# Replacements in a nanobody against a Bacillales VOC domain protein

Target, a VOC domain-containing protein from Bacillales: MKDKLLRVGTIYIPVTNIELSSEWYVNKLGSELSYKDEDKAILNFANQSFFLVKSQINQSLNFYDFCGEERFSLTFEVNGLNALESIHNDFIKKEIKVGEIENRGHTGKNFVFYDLDGNKFDIWSELSPIFKEKYLISQ

Starting nanobody: QLQLVESGGGLVQAGGSLRLSCTASGSTYQMGWFRQGPGKEREFVAVINPKGGITYYVDSVKGRFTISRDNAKNTLYLQMNSLKSEDTAVYYCAAIDLSTGDAEFYWGKGTRVTVSS

A model of the two together, with the target as the first chain:
Amino acid sequence: MKDKLLRVGTIYIPVTNIELSSEWYVNKLGSELSYKDEDKAILNFANQSFFLVKSQINQSLNFYDFCGEERFSLTFEVNGLNALESIHNDFIKKEIKVGEIENRGHTGKNFVFYDLDGNKFDIWSELSPIFKEKYLISQ
Amino acid sequence: QLQLVESGGGLVQAGGSLRLSCTASGSTYQMGWFRQGPGKEREFVAVINPKGGITYYVDSVKGRFTISRDNAKNTLYLQMNSLKSEDTAVYYCAAIDLSTGDAEFYWGKGTRVTVSS
Repeated sequence: MKDKLLRVGTIYIPVTNIELSSEWYVNKLGSELSYKDEDKAILNFANQSFFLVKSQINQSLNFYDFCGEERFSLTFEVNGLNALESIHNDFIKKEIKVGEIENRGHTGKNFVFYDLDGNKFDIWSELSPIFKEKYLISQ
Repeated sequence: QLQLVESGGGLVQAGGSLRLSCTASGSTYQMGWFRQGPGKEREFVAVINPKGGITYYVDSVKGRFTISRDNAKNTLYLQMNSLKSEDTAVYYCAAIDLSTGDAEFYWGKGTRVTVSS
């Protein structure tokens, strides 16, 4: 048996203000704050550890593809179209900046949302096969 | 150094409205409002991103206060409606200086808002 990468342990998110951004993630996304100081915060949500890092201006997780389109780096999963629509409405009520719900040419639908610094995230109405099995067991 | 000058404070009766302004001496990145009430620590009120499309408010002012900015005039605004006695505070403008690249807030000297019952 060979050693291998087991999982993504932590995802880093650049932000300009740790206090405001950690509060935003807790209040808007229901994140659990496990650590915070002047330069960083550790948040847990969506079965994942996230590490907010105080950064210079104009930093983000976003990248530009070869056509110059701004892209997200992460897709969050939710369980079905009804959940996707419910969360989209909830984000609108919470005044989170969101895109429209889209068909992207594959199963399910998606929308994007943005944090205080313009970090772009995607949400997908489907569960990946391995997580779907795990999710059904934990119900 | 980036300079921030607030204006528009004053005395107002509960239920009334005020509009605060803050003019910056140069181009700014993120901007916001903070306030310090009598015997209290300075607290966050609202913040707005450089392009104006992303805003965030403390829960106690949500639905009553509106933050906005006019980048052509280097000016930040706070429209305060349905004012309550607990809104009495010195209101401070805060901004990140676009020219330095650092994400540190610079602060104005404040404008006093007094809400009488």

The target's site spans a helical face (L20, E23, W24, N27, K28), nearby loops (T16, K97, L116, D117) and the stretch from K54 to N58. Each chain is numbered sequentially, without an antibody scheme, and all replacements are in the binder. Every structure and binding outcome here comes from a model's prediction, and none from an experiment.

## Candidate 1

Problem: What do Y29->R in CDR1 and I54->L in CDR2 do?

Solution: They are predicted to diminish binding sharply. Originally, Y29 rests on target I57 and hydrogen-bonds to the backbone of target N58, while I54 lies against target K97 and L116. The candidate cannot be placed reliably, so either replacement could be responsible.

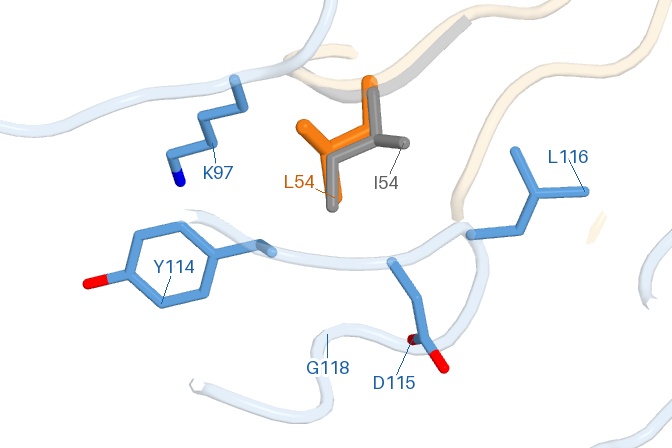
I54->L overlaid on the earlier pose near target K97 and L116, with the old side chain gray, the new orange and the target blue. Throughout, dashed lines are the polar contacts of just the one model drawn; only those that persist from model to model count as bonds in the text.

## Candidate 2

Problem: How do L98->F and E104->L, both in CDR3, fare?

Solution: Computed binding goes far down. L98 only grazes target I57, but E104 forms a salt bridge with target K54, which leucine cannot make. Losing that charge pair is a plausible cause, though there is no dependable pose and the larger phenylalanine may contribute.

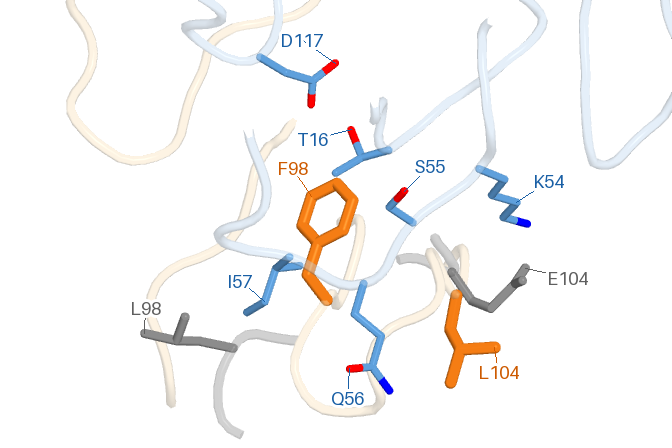
L98->F and E104->L overlaid on the earlier pose near target K54 and I57.

## Candidate 3

Problem: What follows from I54->M with L98->I?

Solution: The candidate is far inferior by the score. Flexible methionine might fit target K97 and L116 less snugly than branched isoleucine, while position 98 changes its branching beside target I57. The new pose is too uncertain to confirm either effect.

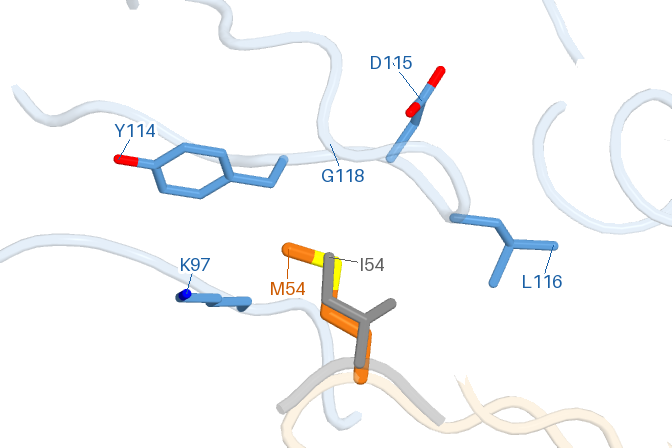
I54->M with target K97, Y114 and L116.

## Candidate 4

Problem: What happens with D97->S and L98->A in CDR3?

Solution: Computed binding goes up, making this the best design so far. S97 brushes target I57, where D97 has no lasting contact, and A98 keeps leucine's light touch on it. Binder Y29 also gains packing against target N58. Smaller side chains may let neighbouring loops settle, but neither replacement is tested alone.

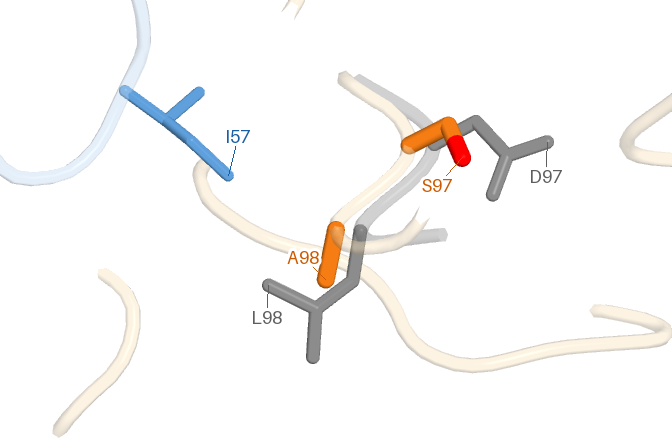
D97->S and L98->A beside target I57.

## Candidate 5

Problem: How does the design respond to Q30->R in CDR1 and I96->N in CDR3?

Solution: Predicted binding falls steeply, and no reliable pose emerges. Q30 hydrogen-bonds to the target at T16, D117 and the L116 backbone, a network that longer arginine may not fit. I96 only skims target T16 and I57, though making it polar could also unsettle its loop.

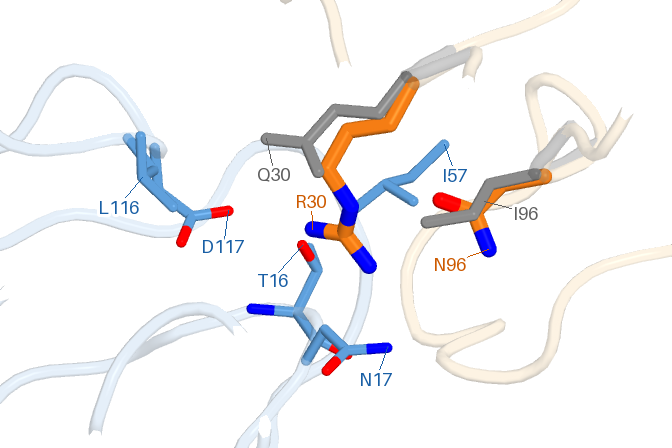
Q30->R and I96->N overlaid on the earlier pose near target T16, I57, L116 and D117.

## Candidate 6

Problem: What does G53->D in CDR2 do?

Solution: It is predicted to boost binding and is carried forward. Glycine hardly reaches target K97, whereas aspartate lies against it and forms a salt bridge. Binder Y56 also gains a hydrogen bond to target N27. This lone replacement earns the credit, probably by giving the lysine an opposite charge to pair with.

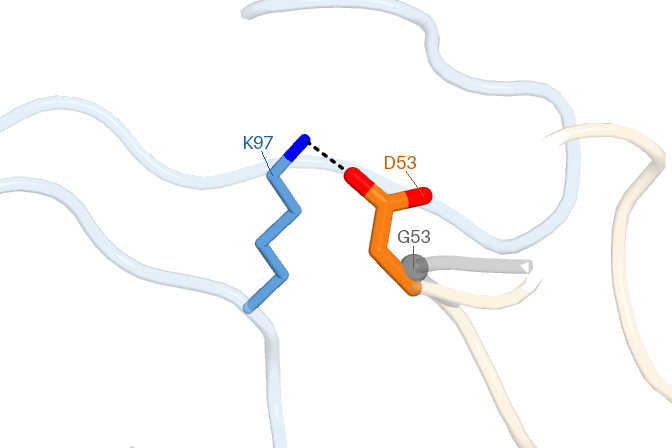
G53->D beside target K97.

## Candidate 7

Problem: What comes of V47->F, at the edge of CDR2, with S97->D?

Solution: The pair is superior by the score, and both are kept. Valine makes no stable target contact, but phenylalanine reaches target L116. Binder Q30 gains packing on target T16 while losing its bond to the target's L116 backbone. Position 97 grazes target I57 either way, so the added hydrophobic contact is an appealing explanation, although it is not isolated.

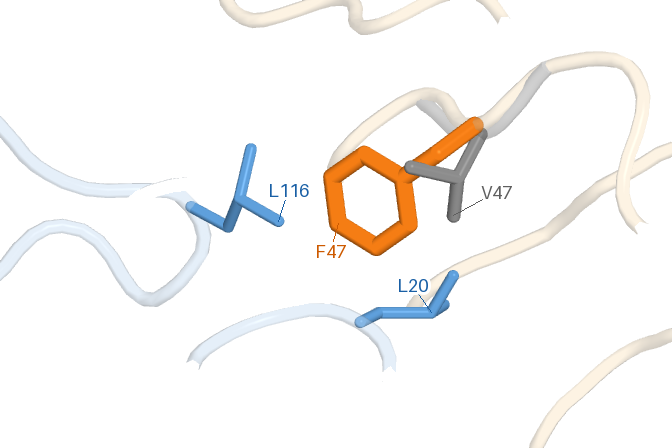
V47->F with target L20 and L116.

## Candidate 8

Problem: How do Y29->I and, in CDR3, D102->T fare?

Solution: Computed binding goes down a long way. Isoleucine still meets target I57 but loses tyrosine's hydrogen bond to the target's N58 backbone, and binder Q30 loses its bond to target T16. Position 102 stays marginal, so the lost hydrogen bonds are the likelier cause.

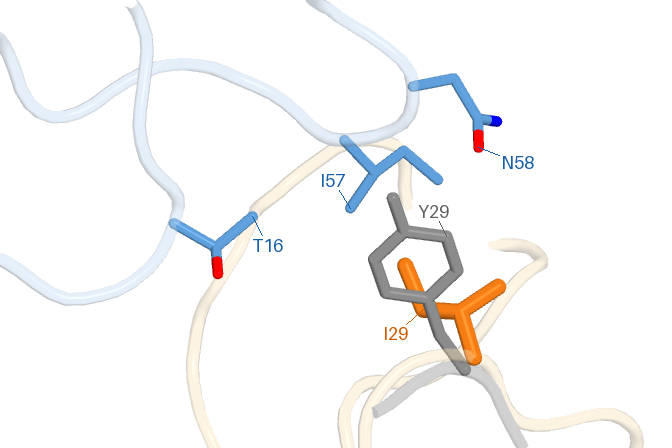
Y29->I with target T16, I57 and N58.

## Candidate 9

Problem: What is the effect of Y56->G, just past CDR2, with A98->Y?

Solution: Together they are predicted to diminish binding greatly, leaving the pose uncertain. Y56 nestles against target E23, W24, K28 and L116 and hydrogen-bonds to target N27. Glycine has no side chain to do that work. A bulky tyrosine at 98 might also crowd the space near target I57.

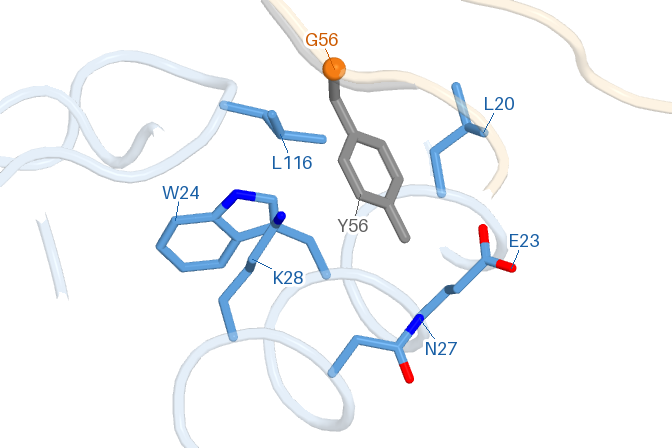
Y56->G overlaid on the earlier pose near target E23, W24, N27, K28 and L116.

## Candidate 10

Problem: What does the charge reversal D102->K do?

Solution: Computed binding holds about level, and the best design so far stands. Aspartate grazes target I57, and lysine adds only a faint touch on target Q56, suggesting that charge matters little here.

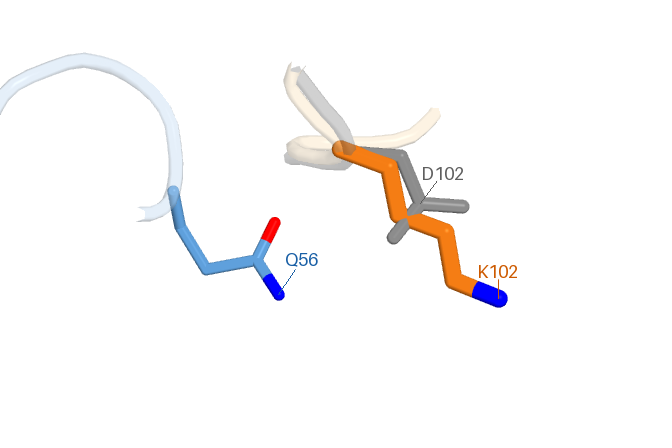
D102->K beside target Q56.

## Candidate 11

Problem: What happens when F47->V accompanies I54->M?

Solution: By the score, the result is much inferior. Both positions lose their packing on target L116, although methionine still meets target K97. Binder Q30 also stops packing against target T16. Uncovering the hydrophobic L116 probably hurts, but the two replacements' shares cannot be separated.

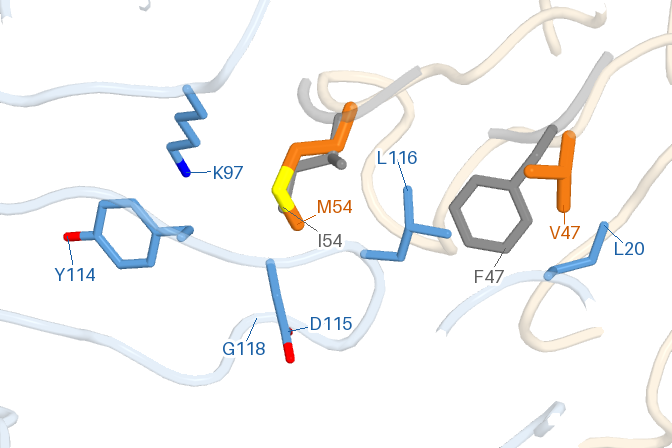
F47->V and I54->M with target L20, K97 and L116.

## Candidate 12

Problem: How does the design respond to G101->V and D102->N in CDR3?

Solution: Predicted binding is essentially unchanged, so neither is kept. Valine preserves glycine's backbone-to-backbone hydrogen bond with target I57 and adds packing on target Q56, to no evident benefit. N102, like aspartate, only skims target I57.

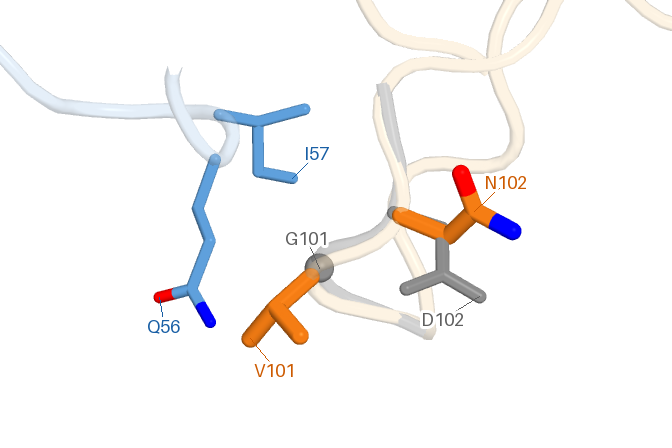
G101->V and D102->N with target Q56 and I57.

## Candidate 13

Problem: What follows from S99->E and D102->T in CDR3?

Solution: The candidate roughly ties with the best design so far, which stays. Neither residue at 99 engages the target steadily, and T102 merely brushes target I57. Threonine's tolerance here points to Y29->I as the trouble in candidate 8.

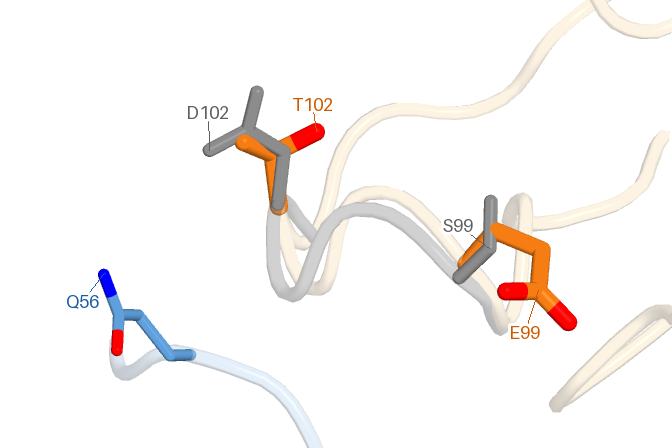
S99->E and D102->T with target Q56.

## Candidate 14

Problem: What does G101->L do alone?

Solution: Computed binding scarcely moves, and glycine stays. Like valine, leucine leans on target Q56 and retains the main-chain bond to target I57. That bond needs no particular side chain, which may explain the tolerance.

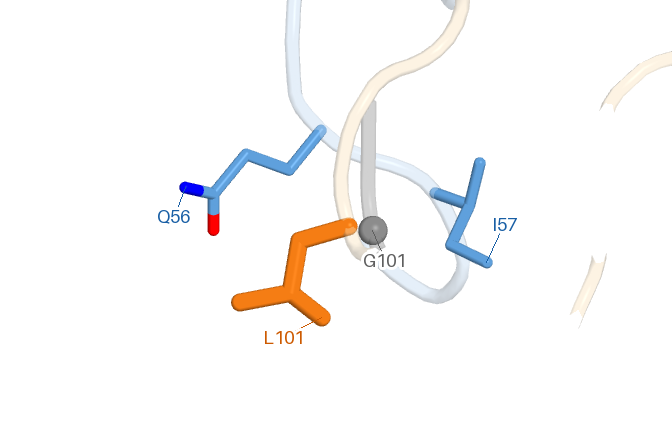
G101->L with target Q56 and I57.

## Candidate 15

Problem: How do D97->V and F105->H in CDR3 fare?

Solution: They are predicted to diminish binding severely. Position 97 still grazes target I57. F105 lightly touches target N17 and L20, while histidine reaches only N17. Binder A103 loses its packing on target T16, yet binder F47 and Y56 gain packing on target L20. These mixed changes do not readily explain so large a drop.

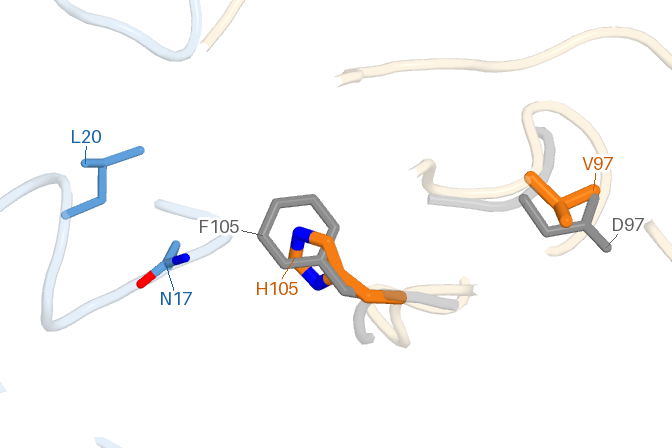
D97->V and F105->H with target N17 and L20.

## Candidate 16

Problem: What is the effect of D102->Q?

Solution: It is about equal by the score and is not adopted. Glutamine keeps aspartate's glancing contact with target I57 and adds one with target Q56, apparently too slight to matter.

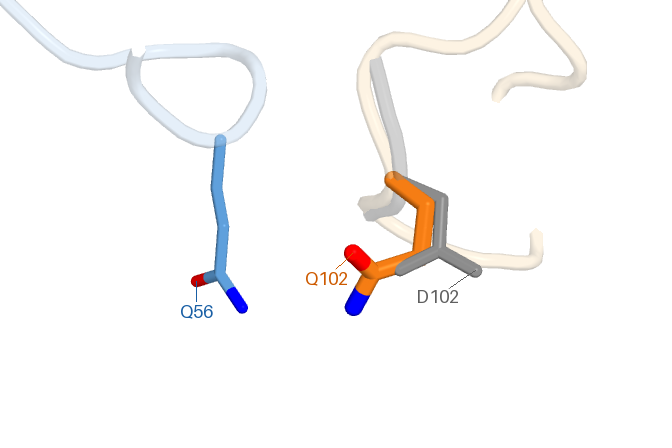
D102->Q beside target Q56.

## What this target wants from a binder

The best design overall is candidate 7: QLQLVESGGGLVQAGGSLRLSCTASGSTYQMGWFRQGPGKEREFVAFINPKGDITYYVDSVKGRFTISRDNAKNTLYLQMNSLKSEDTAVYYCAAIDASTGDAEFYWGKGTRVTVSS

It differs from the start by V47->F, G53->D and L98->A, with position 97 back at aspartate. Its computed binding is far above the start's, and its interface is confidently predicted.

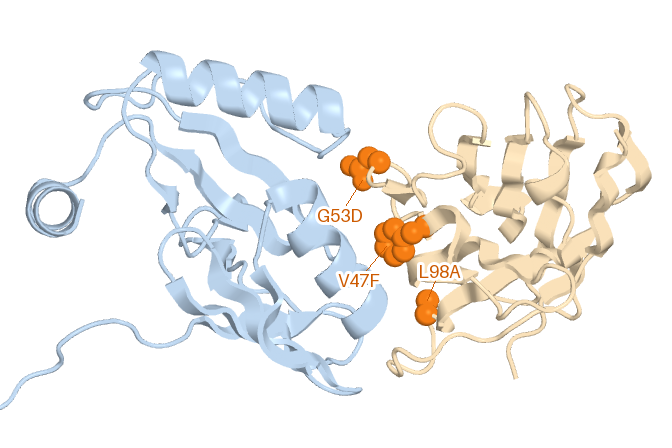
The final complex, with the target pale blue, the binder pale orange and the side chains from V47->F, G53->D and L98->A as orange spheres.

The predictions favor hydrophobic cover for target L116 from binder F47, I54 and Y56, with that tyrosine also engaging the helix. They favor acidic partners for the target's lysines: binder D53 for K97 and, less certainly, binder E104 for K54. In CDR1 they prefer side chains that both pack and hydrogen-bond, with Y29 at target I57 and N58, and Q30 at target T16 and D117. Binder F44 and A103 contact target L20 and T16 respectively, but neither is varied.

On the binder, small alanine appears to suit position 98, while the replacements tried at 99, 101 and 102 bring no clear predicted gain. The predictions argue against uncovering target L116, stripping the CDR1 hydrogen bonds, removing the binder's Y56 ring or E104 charge, and combining D97->V with F105->H. Each of these warnings rests on paired replacements, so blame for any single residue remains an inference.